# Fitting a helical minibinder to an N-acetyltransferase

This site poses a problem of mixed chemistry: nonpolar leucines and prolines lie among threonines, histidines and charged side chains. Covering a nonpolar group is generally favorable, whereas a polar group that loses its water needs a new partner. The target is an N-acetyltransferase from Microbacteriaceae, and the binder is a 65-residue protein that meets it with helices 1 and 3. All structures and outcomes here are computed predictions, with no experiment behind them.

Target sequence: MRPLEHMFESRATTQPARRRGGEDGRMSDATVIPNEQAHHYDLTLDGKVIGHINYRDDGDRRVILHTKVDDDQTGQGYGTKLIVAALDDIRAKGKRAVTLCPMATAYVTKHDGYRDIVDPPHVLDS

Starting binder: SEDESYREAYEEMVEFFEEKARRRGDEEAEREVEELKRLLEERAWEEFRRVFARHWERFARLLNQ

Predicted starting complex, target first:
């Protein structure tokens, strides 16, 4: 069972940036905000953090350690939104990414858009 | 050590690899996951890292086929 796919059906028809009802279909309204002091990427909806990525920097590498979306927000594609935003930010900062969390690892192995910046975990062997 | 600071992430990843190996019926992957579990329990970090990286790269290749 995958939380991102089983809680709610993705919009099957064309949808605007917002969904009817507001709470279950607001993926397009949530934003990912880096929180460098906490070593997080925070997924924020209406000023509230509803998920995050925890990371650690190791030289020019950002190691993604954990991805969490609040239980009542799963099934909305928010985990993917977090991962994509984190990887985009890592690339923008000129860093490499290492994935040590299941969601990020599944994403980068299934999609090839970030292969240019993802290092395998053996690079952490210092 | 830095290996211990990654331990929770390693545990989560090994569980993930176990689930994926079982779902595929991939006996070679299952054996490697059992090795990873043993090495993690023993805190045999040098060998753990080597086997973990090998498994990660194998996993990545399987999804790209």
């Amino acid at each position: 069972m995958r939380p991102l796919e089983h809680m709610f059906e993705s919009r099957a028809t064309t949808q605007p940036a917002r969904r009817r009802g507001g709470e279950d279909g607001r993926m397009s309204d949530a934003t990912v905000i880096p929180n460098e002091q906490a070593h997080h990427y925070d997924l924020t909806l209406d000023g509230k953090v509803i998920g995050h990525i925890n990371y650690r920097d190791d030289g020019d590498r950002r190691v993604i350690l954990h991805t969490k979306v609040d239980d009542d927000q799963t099934g909305q594609g928010y985990g993917t939104k977090l991962i994509v935003a984190a990887l985009d930010d890592i690339r923008a900062k000129g860093k490499r990414a290492v994935t040590l969390c299941p969601m990020a690892t599944a994403y980068v192995t299934k999609h090839d858009g970030y292969r240019d910046i993802v290092d395998p975990p053996h690079v952490l062997d210092s | 050590s830095e290996d211990e600071s990654y331990r929770e992430a390693y545990e989560e990843m090994v569980e993930f690899f176990e689930e994926k190996a079982r779902r595929r019926g991939d006996e070679e992957a299952e054996r490697e996951v059992e090795e990873l579990k043993r090495l993690l329990e023993e805190r045999a970090w040098e060998e753990f890292r080597r086997v973990f990286a090998r498994h990660w790269e194998r996993f990545a290749r399987l999804l790209n086929q």

Each variant makes two swaps in the parent, meaning the best design so far, and is compared with it. Swaps carry forward only when a variant becomes the new parent.

## Around target P102

What happens with M13->F and R49->N, when binder M13 in helix 1 rests on target L100, C101, P102 and T105, and binder R49 in helix 3 forms a salt bridge with target D125?

The pair is predicted to be very harmful. The binder has no reliable placement, so its new contacts are unknown. A rigid ring may fit poorly where methionine can bend, and asparagine gives up the charge, but the two effects cannot be separated.

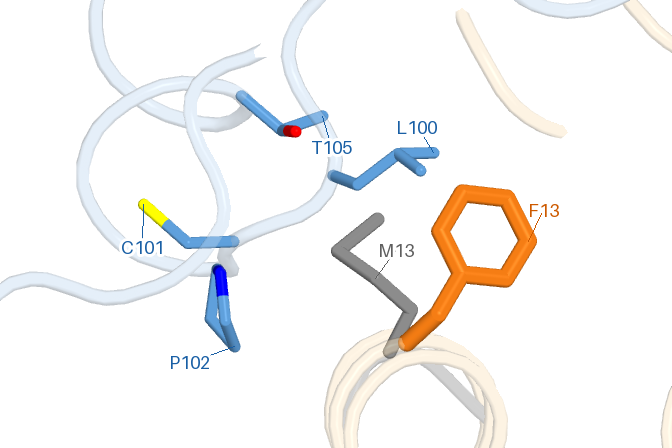
M13->F laid onto the parent's pose, with the old side chain gray, the new one orange, and target L100, C101, P102 and T105 blue. Each close-up shows one of several predicted models, with close polar atoms joined by dashes; only those that persist from model to model count as bonds in the text.

Binder F16 in helix 1 touches target P102, while binder E57 in helix 3 lies against target P120 and hydrogen-bonds to H122. How do F16->L and E57->D fare?

This variant is predicted to bind more tightly and becomes the parent. L16 still touches target P102, and the shorter D57 has no lasting partner. The binder shifts, taking its A60 off target T109 and bringing its L63 onto target P102, T105 and A106. That new nonpolar packing may explain the gain, though neither swap can take sole credit.

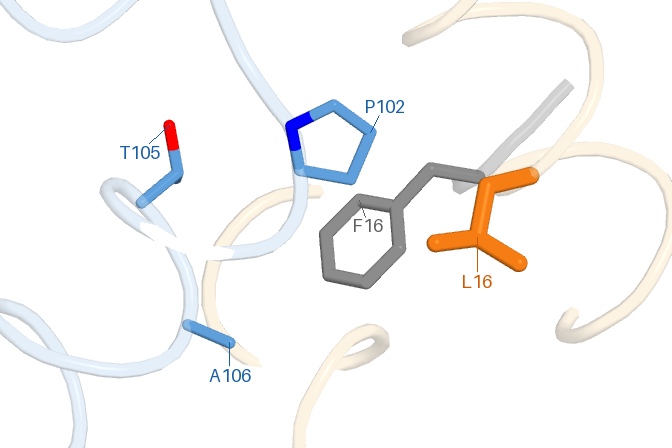
F16->L beside target P102, T105 and A106.

What do E2->K and E12->A do to helix 1, where E2 only grazes target R56, and E12 hydrogen-bonds to target H66 and leans on P102?

The modelled interaction gets weaker. K2 forms a salt bridge with target D58, and binder S5 gains a backbone hydrogen bond with target R56, but A12 hardly reaches target P102. Losing the bond to H66 probably outweighs the additions.

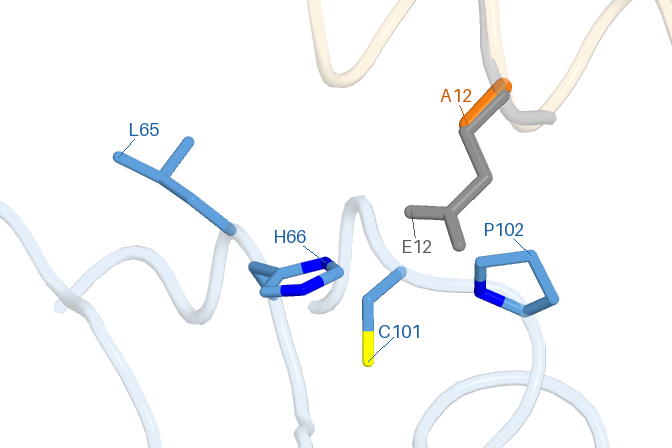
E12->A with target L65, H66, C101 and P102.

Binder L16 sits on target P102, and binder A60 in helix 3 just brushes target T105 and T109. What follows from L16->F and A60->K?

Together they are predicted to be harmless, with no real gain, so the parent stays. F16 keeps the proline contact and K60 reaches target T109. Either nonpolar side chain seems able to serve at position 16.

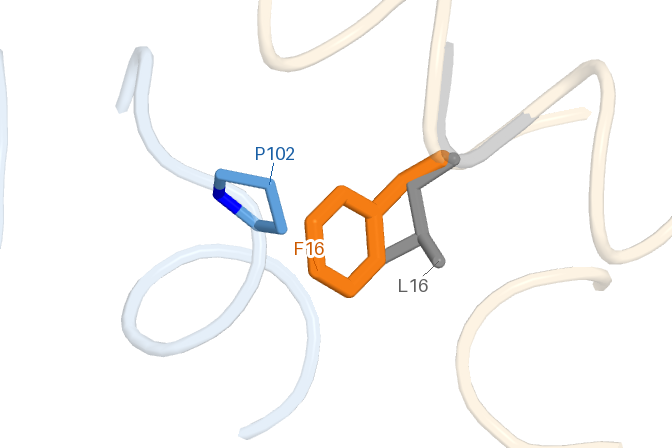
L16->F next to target P102.

How does helix 1 respond to S5->W and M13->T, given that S5 skims target R56 and M13 covers target L100 through P102, plus T105?

The variant is far inferior by the score, and no dependable bound arrangement emerges. Threonine may be too short to replace methionine, or tryptophan may crowd a position that held a small residue.

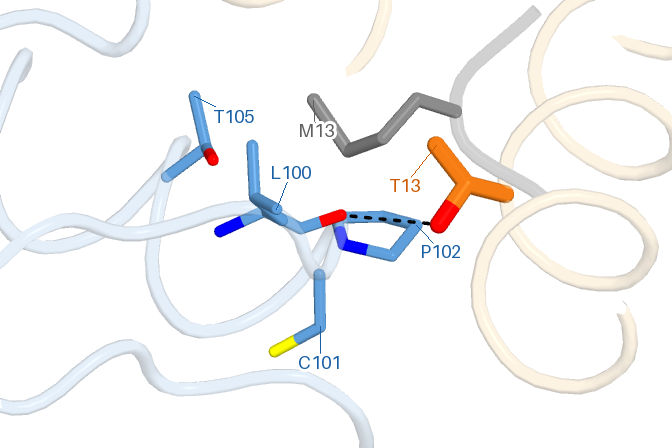
M13->T among target L100, C101, P102 and T105.

## The end of helix 3

Binder N64, near the end of helix 3, hydrogen-bonds to the backbone of target A106 and touches A106 and K110, while binder E2 grazes target R56. What comes of E2->L and N64->Q?

The variant is predicted to bind more weakly. L2 finds no steady partner, Q64 moves to target T109, and binder L63 leaves target P102. Glutamine's extra carbon plausibly puts its amide out of position for the backbone bond.

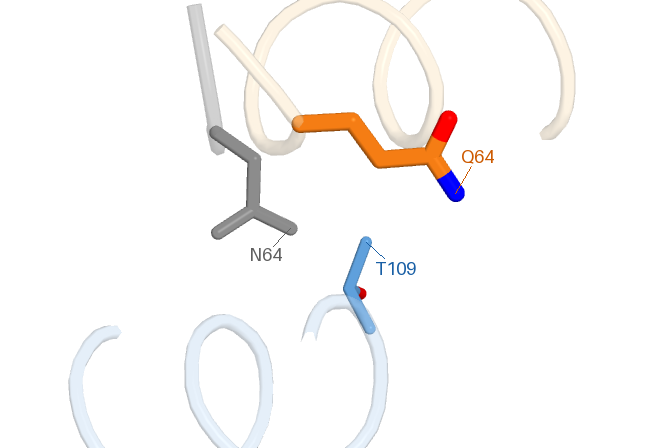
N64->Q near target T109, with the parent laid onto the new pose.

What about M13->Q and L63->I, when M13 covers the patch around target C101 and L63 nestles against target P102, T105 and A106?

These swaps are predicted to destabilize the complex greatly, and the binder cannot be placed with confidence. Glutamine brings a polar amide to a largely nonpolar spot, and isoleucine branches closer to the backbone than leucine does. Either could spoil the fit.

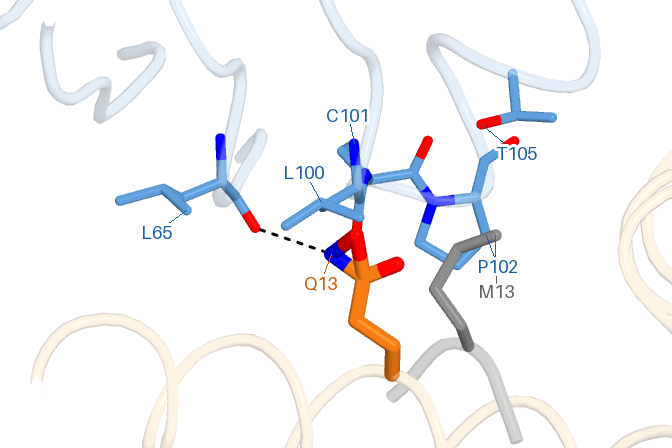
M13->Q with target L65, L100, C101, P102 and T105.

In helix 3, A53 touches target H122 and N64 holds the backbone of target A106. Where do A53->S and N64->R lead?

The modelled interaction gets much weaker. S53 keeps its contact and adds a hydrogen bond to target D125, while R64 lies on target T109 without the backbone bond. Binder L63 loses target P102 and A106, and binder Y6 loses target L124. The new polar bond apparently cannot repay those losses.

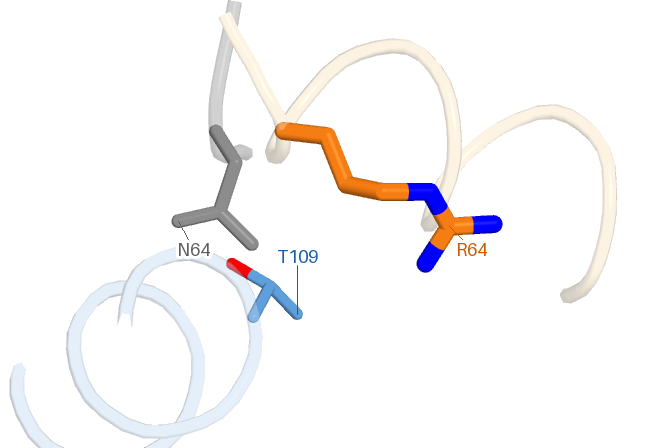
N64->R near target T109, with the parent laid onto the new pose.

Binder Y6 in helix 1 spans target R56, V63, L65, L100 and L124, and binder L63 meets target P102, T105 and A106. What is the effect of Y6->M with L63->F?

By the score, the result is far inferior. The binder sits differently, with M6 on target A106 and K110, and F63 on target L100 and L124, making a backbone hydrogen bond with R56. The two positions roughly trade places, suggesting that the original side chains help set the orientation.

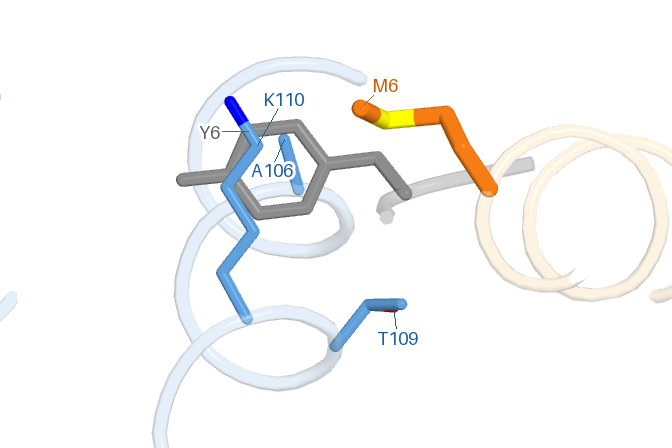
Y6->M by target A106, T109 and K110, with the parent laid onto the new pose.

Binder S5 lightly touches target R56, as binder A60 does target T105 and T109. What if they change through S5->P and A60->M?

Binding is predicted to be much weaker. Both new side chains settle against those same neighbors, but binder L63 loses target P102 and A106, and binder N64 loses its backbone bond. Methionine may displace the end of helix 3, while proline, which lacks a backbone NH, may disturb helix 1.

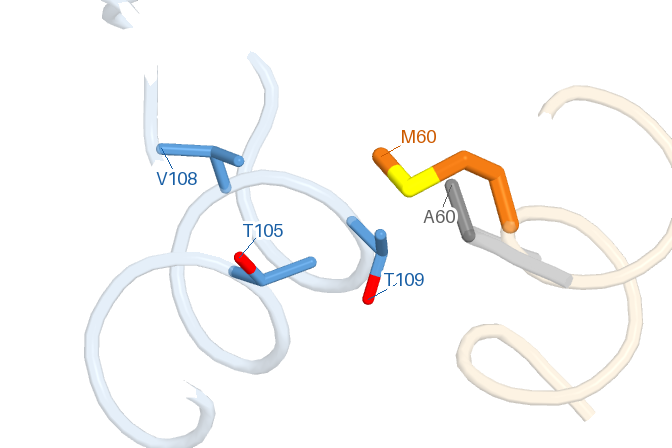
A60->M by target T105, V108 and T109, with the parent laid onto the new pose.

How do E12->D and N64->V play out, when E12 hydrogen-bonds to target H66 and N64 to the backbone of target A106?

They are predicted to be harmful. D12 keeps the charge but makes no persistent contact, probably because it is too short. V64 fits against target A106, T109 and K110, yet its side chain cannot hydrogen-bond.

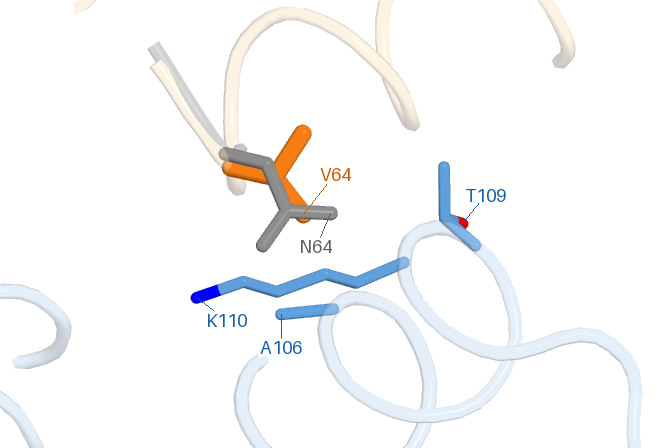
N64->V against target A106, T109 and K110.

## Target L100 and the polar rim

Binder Y10 and M13 both rest on target L100 from helix 1, with M13 extending to target C101, P102 and T105. What do Y10->M and M13->L bring?

The swaps are predicted to destabilize the complex severely, leaving no trustworthy pose. Both new residues are nonpolar, so shape appears to matter as well as greasiness at one or both positions.

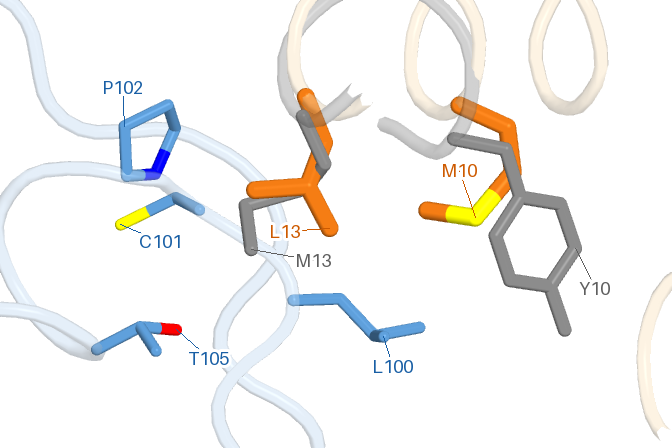
M13->L and Y10->M laid onto the parent's pose, with target L100, C101, P102 and T105.

What changes with E2->R and A53->H, where E2 grazes target R56 and A53 touches target H122?

The modelled interaction gets stronger, and this variant becomes the parent. R2 forms a salt bridge with target D58 and a hydrogen bond to the backbone of target L124. H53 lies against target P121 and H122 and hydrogen-bonds to D125. Both swaps give an acidic target residue a partner, which may explain their joint benefit.

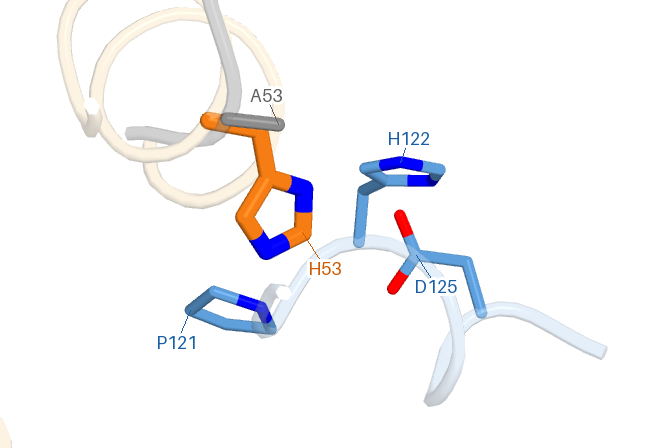
A53->H beside target P121, H122 and D125.

With binder M13 still on target L100, C101, P102 and T105, and binder L63 on target P102, T105 and A106, how do M13->W and L63->S perform?

The variant is inferior by the score. W13 keeps methionine's partners and hydrogen-bonds to the backbone of target L100, but S63 only skims target T109 and K110. Elsewhere, binder S5 and W56 gain contacts while Y6, A9 and F52 lose some. The large ring can apparently be accommodated, and the cost may come from this rearrangement or from the missing leucine.

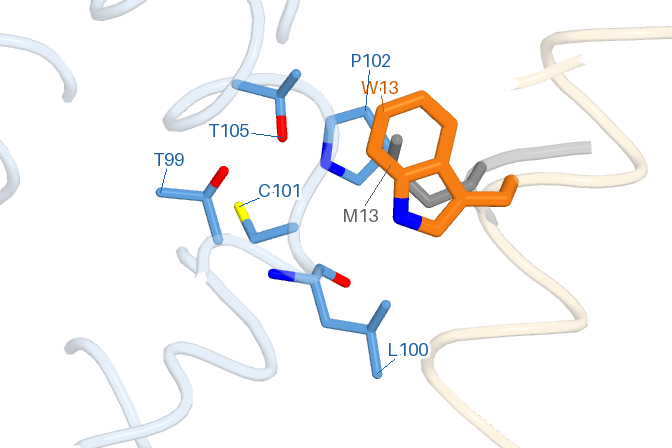
M13->W among target T99, L100, C101, P102 and T105.

Binder R2 now engages target D58 and L124, and binder M13 covers the patch around target C101. What results from R2->P and M13->Q?

This combination is predicted to be very harmful. P2 holds neither partner. Q13 touches target L100 and hydrogen-bonds to T105 and the backbone of T99. Binder F52 comes off target L100 and P121, and binder L63 trades target A106 for T109. The new bonds seem a poor exchange for the lost packing and salt bridge.

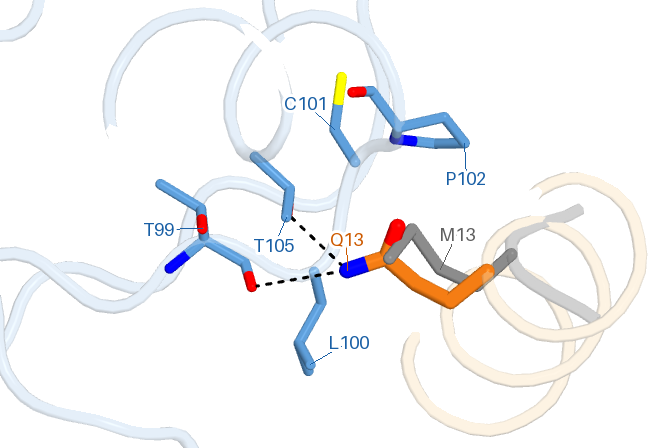
M13->Q with target T99, L100, C101, P102 and T105.

And if M13->Q, on that same patch, comes with L16->F, where L16 now touches target L4 and P102?

The variant is predicted to bind far more weakly. Q13 touches target P102 and hydrogen-bonds to T105 but leaves L100 and C101. F16 keeps only target P102, and binder R61 reaches target T109. Since F16 is tolerated alongside K60, the polar residue at position 13 is the likelier cause.

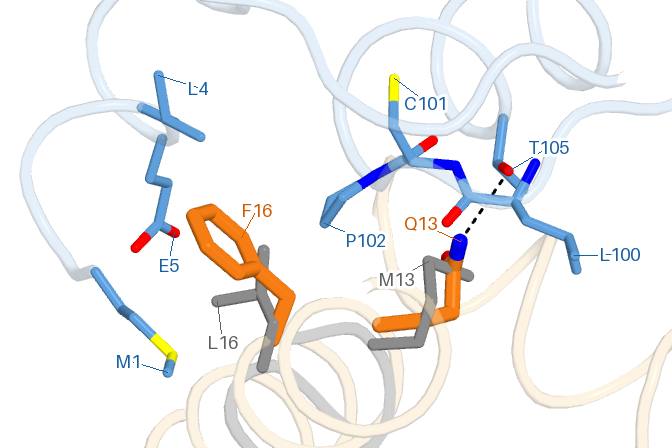
M13->Q and L16->F with target L4, L100, C101, P102 and T105.

## Along helix 3

Binder F52 lies across target L100 and P121, while binder A60 brushes target T105 and T109. How does the complex take F52->Y and A60->L?

Its modelled interaction gets far weaker. Y52 retains only target P121, and L60 still makes just glancing contact. Binder L63 and N64 both lose target A106, backbone bond included. The added hydroxyl may be unwelcome beside target L100, or leucine may nudge the helix end away.

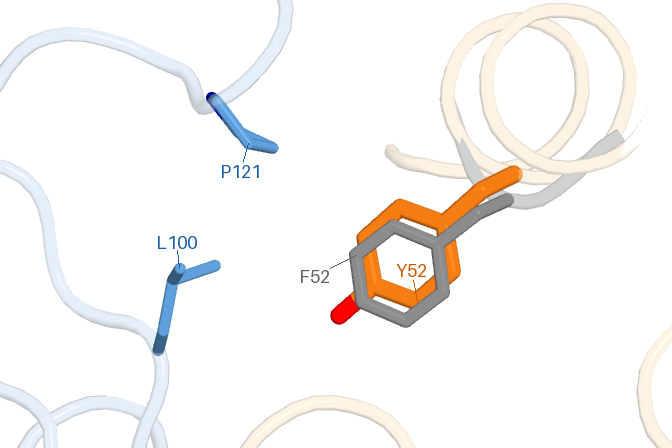
F52->Y near target L100 and P121.

What do V33->I and N64->R produce, when V33 in helix 2 has no regular target contact and N64 engages target A106 and K110?

The pair is predicted to destabilize the complex. I33 remains off the interface, and R64 rests on target T109 and K110 without bonding to the A106 backbone. That loss is the likely cause, as every replacement tried for N64 shares it.

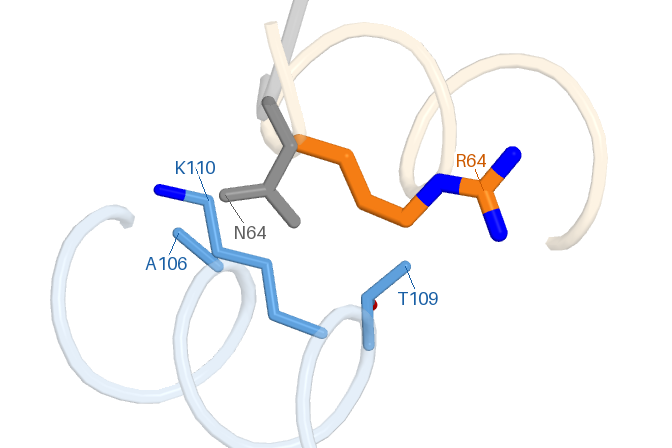
N64->R beside target A106, T109 and K110.

Binder L16 touches target L4 and P102, and binder H53 meets target P121, H122 and D125. What happens when L16->F and H53->A restore the starting residues?

Predicted binding is about unchanged, and the parent stays. F16 keeps target P102, A53 keeps target H122, and binder R49 adds packing against target D125. H53 therefore looks dispensable here. This hints that R2 matters more in their shared gain, although no variant tests it alone.

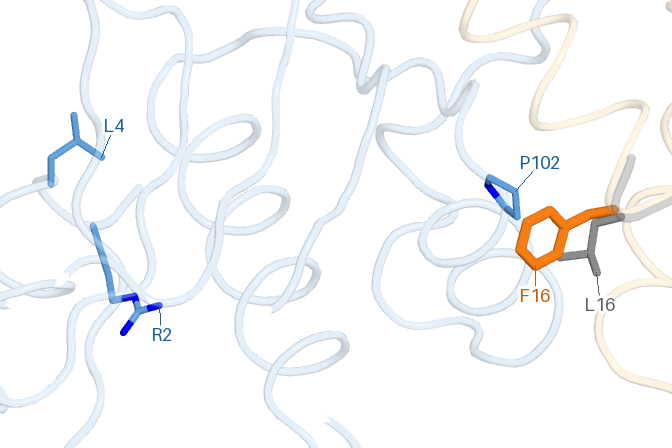
L16->F with the target's R2, L4 and P102.

## The whole interface

The best design carries F16->L, E57->D, E2->R and A53->H. It is far superior to the start by the score, and its interface is predicted with confidence.

Final binder: SRDESYREAYEEMVELFEEKARRRGDEEAEREVEELKRLLEERAWEEFRRVFHRHWDRFARLLNQ

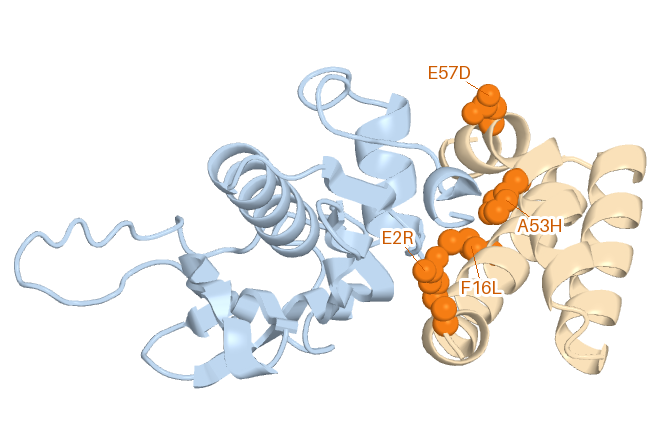
The final complex, with the target pale blue, the binder pale orange, and side chains that differ from the start as orange spheres.

What does this target want from a binder?

Because the swaps come in pairs, lessons about single positions are inferences. The predictions favor a nonpolar center around target L100 and P102, with tyrosine at binder positions 6 and 10, flexible methionine at 13, phenylalanine at 52 and leucine at 63. Binder A9 and W56 also pack against the target but are never varied. Position 16 accepts leucine or phenylalanine, and 53 accepts histidine or alanine.

Around that center, the predictions favor polar side chains with suitable reach: arginine at 2 for target D58, glutamate at 12 for target H66, arginine at 49 for target D125, and asparagine at 64 for the backbone of target A106. They argue against replacing binder M13, especially with a polar residue, shortening E12, putting proline early in helix 1, or placing methionine or leucine at 60, although lysine is tolerated there. Above all, they disfavor new contacts that come at the expense of the central packing or the seating of binder L63 and N64.